# Trying mutations in a minibinder against a cupin barrel protein

The target is a Cupin 2 conserved barrel domain-containing protein from Actinomycetes.

Target sequence: MDAPSASAAVAAAAPAARMDLPLFREIPGHHAPTPFYLTDDMYGGLCLELAGGELSDKVGKPVADPHTHECPEIYLLLSPNPGGGVIEVVADGRHHTLTSPATFFIPAGTVHHFVTRKAEPGTYCLGLLLTGSTQR

Starting binder: MRRFDFDDEEYRRFAELMIAFVKLMRKRIEEILKENGDGNGRVITLDDDLLRKVVRTVLKVLQKLDRNYKEARKERERQ

A model of the two together, with the target as the first chain:
Amino acid sequence: MDAPSASAAVAAAAPAARMDLPLFREIPGHHAPTPFYLTDDMYGGLCLELAGGELSDKVGKPVADPHTHECPEIYLLLSPNPGGGVIEVVADGRHHTLTSPATFFIPAGTVHHFVTRKAEPGTYCLGLLLTGSTQR
Amino acid sequence: MRRFDFDDEEYRRFAELMIAFVKLMRKRIEEILKENGDGNGRVITLDDDLLRKVVRTVLKVLQKLDRNYKEARKERERQ
């Protein structure tokens, strides 16, 4: 019994219901308040944040100017159908085309942003902000 | 304030999936940085079955949460 499944770990009592998710926050360089689905302070400290948004009305319209974070970030490009989303990521001046589903690592301090090239309804680009300092 | 359309245990399981995913990603990132010292952004390759599970789980939660938010906002605007 090396590790119980995530389902087994869920037996603990849940915190009070969250009535106001997603939390919209102003982030430097972003053109509108950004929805946060998981925040670092949830569940006694998640050591991550999850934010981003649905992209179907954003083709050709960047959601942010080039910017940096003090922590590493992982983009998750997700869509109901494979290939339903395509974004161009610019990271430290290099261009990368991502087709859903995709994950893309952005080191802390990297100047980055993305432009949506294709997005079926239900396509998301999410940022996982690695706010914890742990190796694991 | 309205209660969400799914229970707190479902949301806790979603959070735990993301924690587990981040732990996996940190290991992959360490491997990448050891092989390539320049620290540029890059694609992470994942097992197809894992990625499909992540896609289904995450999209289901986000779509439900976004729908509930929009409906709550519409209700306030009518009052």

All structures and binding changes here are computed predictions rather than measurements.

## 1. N40T/I44L/V55N/L62V

N40T/I44L/V55N/L62V is predicted to outperform the starting design. In the binder's connecting loop, L44 keeps the backbone pairing with target T103 and adds packing against target I74, while T40 stays peripheral. In helix 2, V62 keeps leucine's partners. N55 retains contact with target P101, reaches target L78 and hydrogen bonds to the backbone of target S79. An amide suits exposed loop backbone and may contribute, though no mutation is isolated. This design becomes the incumbent.

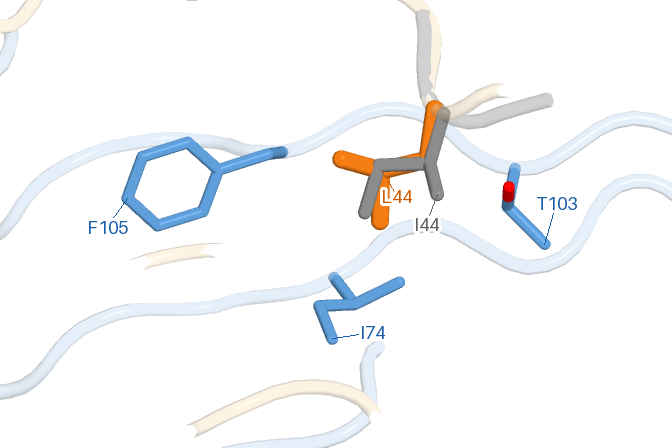
I44L beside target I74, T103 and F105, with the old side chain gray, the new one orange and target residues blue. Each close-up shows one of several predicted models, with close polar atoms joined by dashes; the text counts only contacts that most of the models share.

## 2. Y11L/I19V/L44E/L46H

Y11L/I19V/L44E/L46H may leave the binder about as potent as the incumbent, according to the prediction. In helix 1, L11 lacks tyrosine's hydroxyl and loses the hydrogen bond to the target Y37 backbone, while V19 trades target L46 for L48. The polar loop residues E44 and H46 make no steady contact. Binder A15 gains packing, but the contacts do not really explain the tie. The incumbent stays.

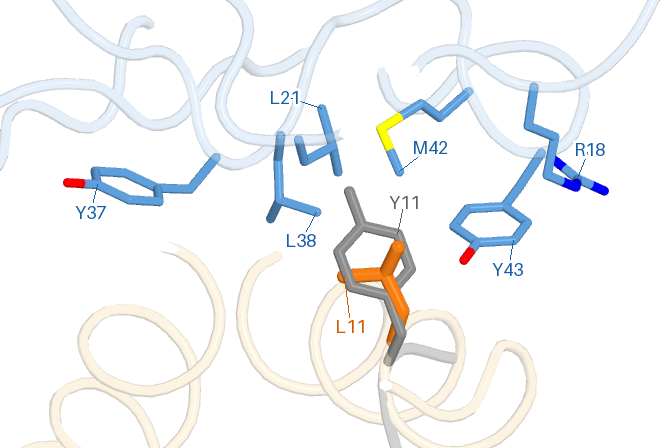
Y11L among target L21, Y37, L38, M42 and Y43.

## 3. F4Y/F6D/F14V/F21W

F4Y/F6D/F14V/F21W, compared with the incumbent, is predicted to reduce affinity sharply. In the binder's N-terminal loop, Y4 moves from target M19 to L21 and L23, and position 6 remains out of steady contact. In helix 1, the smaller V14 loses target L50, the bulkier W21 loses target L128, and Y11 loses its hydrogen bond. These leucine-rich surfaces may need closely fitted side chains. The set is dropped.

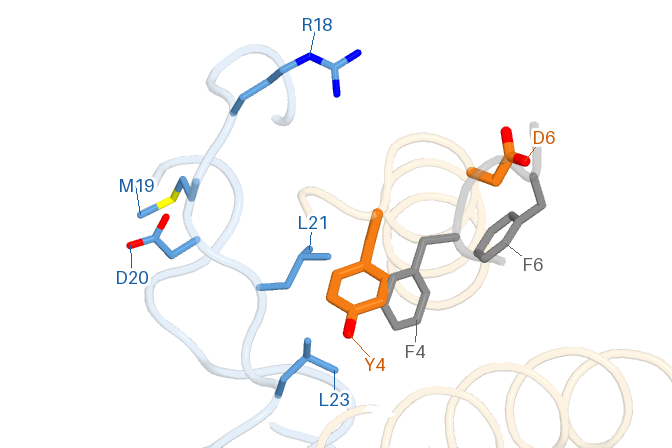
F4Y and F6D near target M19, L21 and L23.

## 4. I29V/N55G/L59V

The thing to know about I29V/N55G/L59V is that it weakens the predicted interaction. V29, in helix 1, still meets target F105. In helix 2, G55 has no side chain to bond with target S79 or rest on P101, and V59 keeps target L78 but loses S79, P80 and Y124. Shortening both residues probably leaves this patch poorly covered. The incumbent stands.

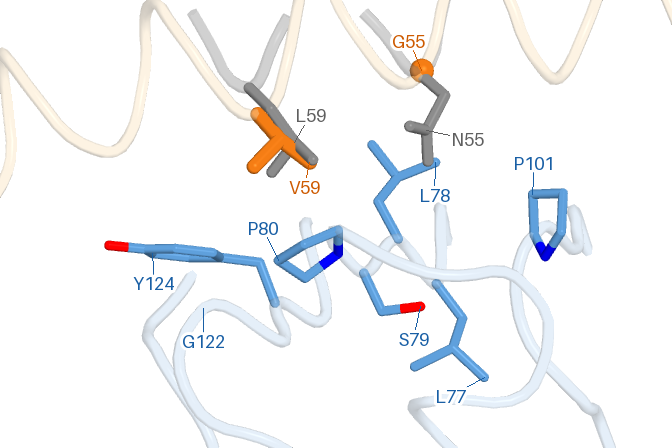
L59V and N55G beside target L78, S79, P80, P101 and Y124.

## 5. F4I/M25I/G41P

Predicted binding with F4I/M25I/G41P improves. N-terminal I4 switches from target M19 to L21, and I25 in helix 1 keeps target I74. In the connecting loop, G41 only grazed the target, whereas P41 nestles against target A91, F104 and P107. Proline offers a nonpolar ring and restricts the backbone, a plausible benefit, although the gain belongs to the whole set. Binder L44 loses some packing. This is the new incumbent.

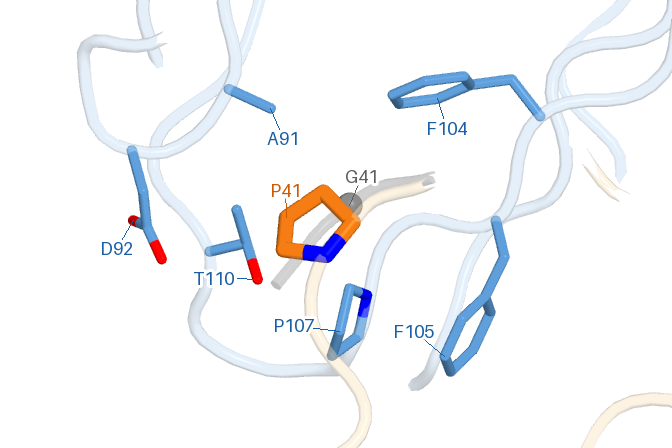
G41P beside target A91, F104 and P107.

## 6. Y11V/G39Q/L44H/Y69V

Y11V/G39Q/L44H/Y69V renders the binder less potent in the model. V11 in helix 1 gives up the hydrogen bond to target Y37 and touches target R18, L21 and Y43. In the loop, Q39 makes no steady contact and H44 loses the pairing with target T103. V69 in helix 2 gains target P22 and F24. The whole binder shifts and loses packing on target L48, making blame hard to assign. The incumbent remains.

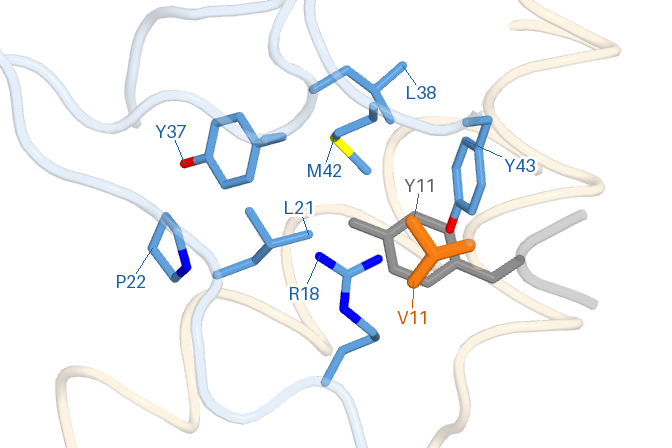
Y11V near target R18, L21, Y37 and Y43.

## 7. R12H/L33E/R42F/L59R

R12H/L33E/R42F/L59R is predicted to roughly match the incumbent. In helix 1, H12 keeps target Y43 and E33 stays marginal. Loop residue F42 preserves the backbone bond to target F105. In helix 2, R59 loses target Y124 but still covers L78, S79 and P80, and bonds to the target G122 backbone. Arginine's long aliphatic stem apparently substitutes for leucine where valine could not reach. Nothing is carried forward.

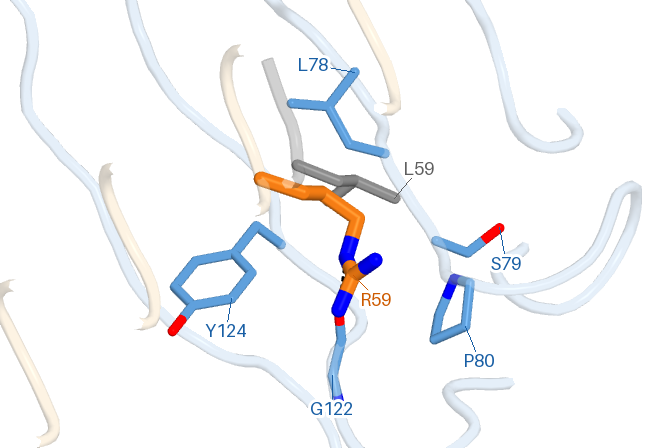
L59R beside target L78, S79, P80, G122 and Y124.

## 8. V22I/P41V/R42A/L44F

V22I/P41V/R42A/L44F may make the binder less potent than the incumbent, by this prediction. I22 in helix 1 and loop residues V41 and A42 all keep their partners. F44 spreads over target T103, F104 and F105 but loses the backbone pairing with T103, and binder L46 leaves that residue too. Crowding or the loss of proline's rigidity could matter, but the contacts give no clear answer. The set is discarded.

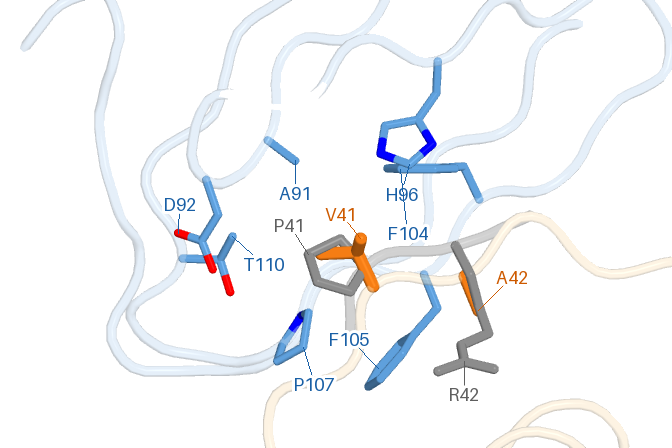
P41V and R42A near target A91, F104, F105 and P107.

## 9. I4A/R26I/P41H/L44Q

I4A/R26I/P41H/L44Q is predicted to reduce affinity relative to the incumbent. N-terminal A4 loses target L21, and I26 in helix 1 gives up arginine's packing against target L130 and S133. In the loop, H41 loses target A91 and Q44 forfeits the hydrogen bonds to target T103. The binder shifts, perhaps because several anchors loosen together. The incumbent is kept.

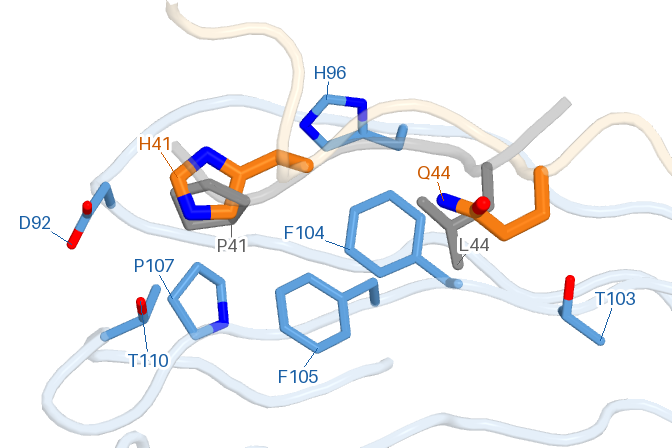
P41H and L44Q near target T103, F104, F105 and P107.

## 10. L44M/L65E/R76P

The thing to know about L44M/L65E/R76P is that it leaves the predicted interaction essentially alone. Flexible, nonpolar M44 keeps the loop's hydrogen bonds and lies against target I74, T103 and F105. In helix 2, E65 still touches target Y37, and position 76 makes no steady contact before or after. The preserved contacts fit the tie, and the incumbent stays.

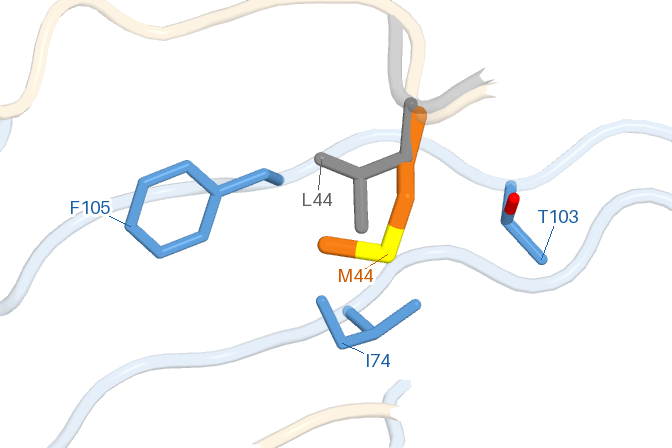
L44M beside target I74, T103 and F105.

## 11. Y11V/L65I/Y69R

Predicted binding with Y11V/L65I/Y69R holds. V11 in helix 1 again loses the bond to target Y37, touching target L21 and Y43 instead. In helix 2, I65 adds target L21 and P22, while R69 reaches target P22 and F24. These gains may compensate, or Y11 may be dispensable; either way, Y11V need not cause a loss like that of trial 6. The incumbent is unchanged.

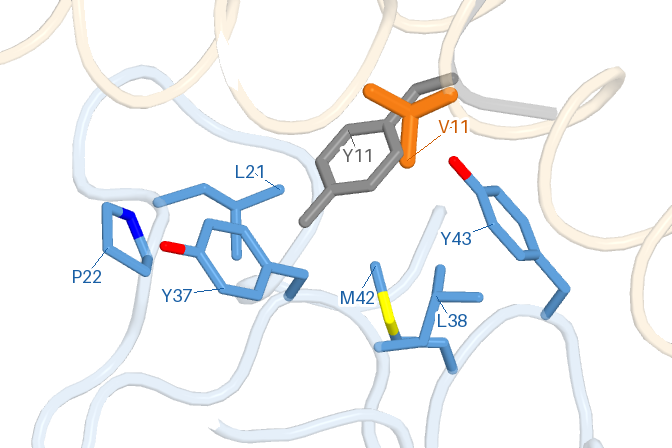
Y11V among target L21, Y37, L38, M42 and Y43.

## 12. F21Y/L44I/L65A/A72I

F21Y/L44I/L65A/A72I renders the binder neither more nor less potent in the model. Y21 in helix 1 keeps target L76 and loses L128, as tryptophan did, but gains a hydrogen bond to target T103 that may compensate. I44 retains the loop's backbone pairing. In helix 2, even the small A65 touches target Y37, and I72 reaches target D20. The set is not adopted.

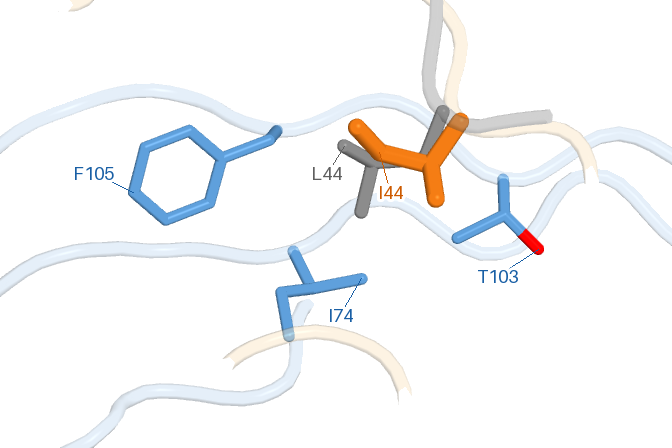
L44I near target I74, T103 and F105.

## 13. R2D/D8M/R12Y

R2D/D8M/R12Y is predicted to perform on a par with the incumbent. N-terminal R2 and helix 1 residue D8 only brushed the target, and their replacements make no steady contact. Y12, also in helix 1, trades target Y43 for V10. These positions seem to contribute little, and the incumbent stands.

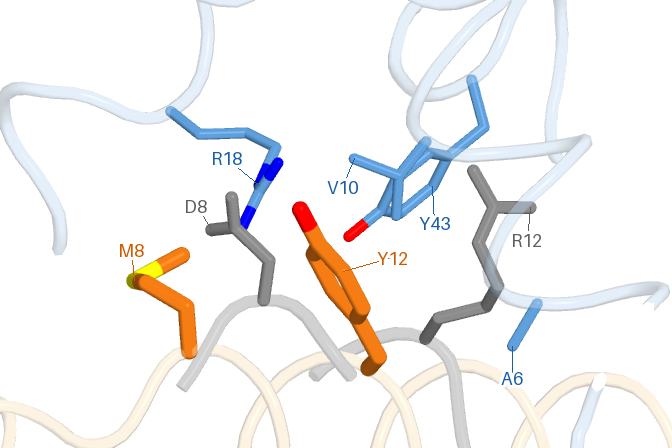
R12Y and D8M near target V10, R18 and Y43.

## 14. R2E/R42Y/V43Y

R2E/R42Y/V43Y may lower the binder's potency, the prediction suggests. N-terminal E2 makes no steady contact, like the tolerated D2. In the loop, Y42 keeps its backbone bond and adds target H96, F104 and P107, but Y43 loses valine's contact with target F104. Since an aromatic at 42 was accepted in trial 7, suspicion falls on position 43, where compact valine may fit better. The set is dropped.

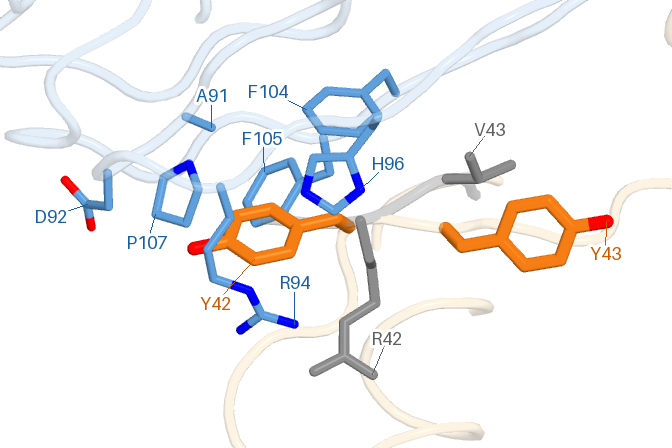
R42Y and V43Y near target H96, F104, F105 and P107.

## 15. R2S/F14L/V58Q/R73L

R2S/F14L/V58Q/R73L, compared with the incumbent, is predicted to reduce affinity. N-terminal S2 and helix 2 residue L73 make no steady contact, and L14 in helix 1 keeps target L38 and L50. Q58 in helix 2 only skims target L78, against which valine sat firmly. A polar amide is probably a poor partner for that leucine, though binder Y11 also loses its bond to target Y37. The incumbent remains.

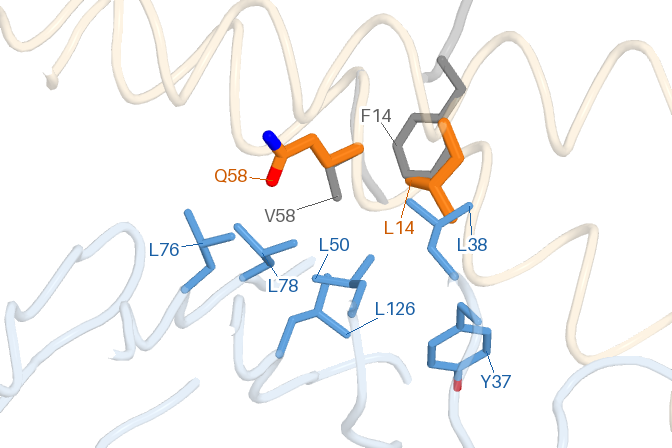
F14L and V58Q near target L38, L50, L76 and L78.

## 16. R3K/F14L/V22T/Y69N

The thing to know about R3K/F14L/V22T/Y69N is that it leaves the predicted interaction about the same. N-terminal K3 grazes target M19. In helix 1, L14 loses target L50, and the more polar T22 keeps only target L130. New contacts from binder N69 in helix 2 to target P22, and from binder E16 to target S7 and V10, may offset this. F14L is thus tolerable in some company, which supports suspecting V58Q in trial 15. The incumbent stays.

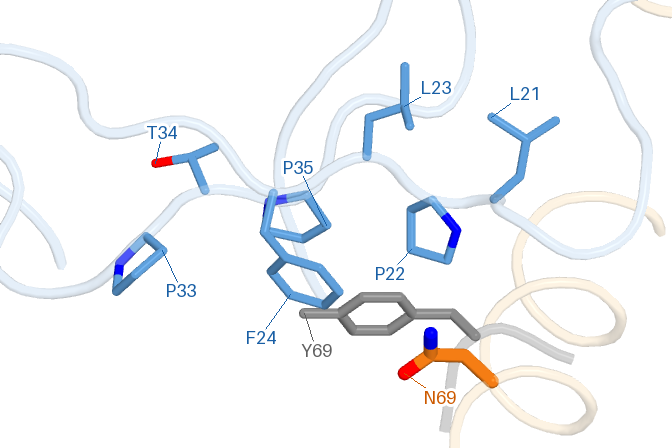
Y69N near target L21, P22 and F24.

## What this target wants

The best design comes from trial 5 and carries F4I/M25I/N40T/G41P/I44L/V55N/L62V. It has a confidently modelled interface and is predicted to bind better than the start.

Final binder: MRRIDFDDEEYRRFAELMIAFVKLIRKRIEEILKENGDGTPRVLTLDDDLLRKVNRTVLKVVQKLDRNYKEARKERERQ

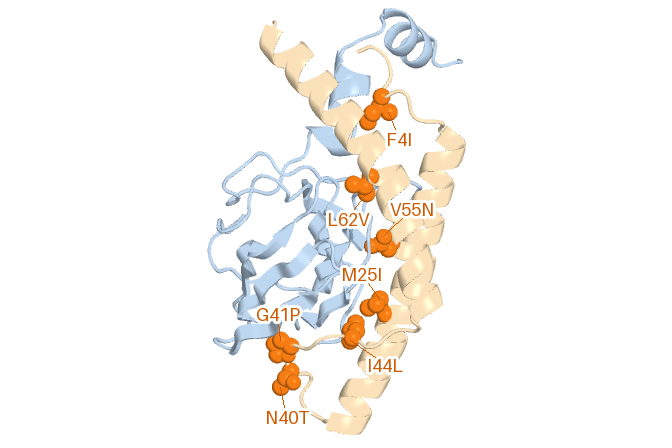
The whole final complex, with the target pale blue, the binder pale orange and side chains that differ from the start as orange spheres.

The predictions favor a largely nonpolar face on helix 1, with binder F14, M18, F21, V22 and I25 covering target L38, L48, L50, I74, L76, L128 and L130. Leucine at 14, tyrosine at 21 and threonine at 22 can be accommodated, whereas valine at 14 and tryptophan at 21 came together in the largest loss.

In the connecting loop, they favor proline at 41, valine at 43 and backbone pairing from 42 and 44 to target F105 and T103. Leucine, isoleucine and methionine at 44 all preserve that pairing. Histidine, glutamine and phenylalanine there appeared only in losing sets, although a set with glutamate tied without it.

On helix 2, they favor asparagine at 55 for the target S79 backbone, a nonpolar residue at 58 and a side chain at 59 long enough to reach target P80. Binder D66, never mutated, hydrogen bonds to target Y37 and Y124, while position 65 is permissive.

The changes to avoid, on these predictions, are shrinking 55 and 59 together, making 58 polar, enlarging 43 and replacing proline 41. Each was tried alongside other mutations, so these preferences remain inferences.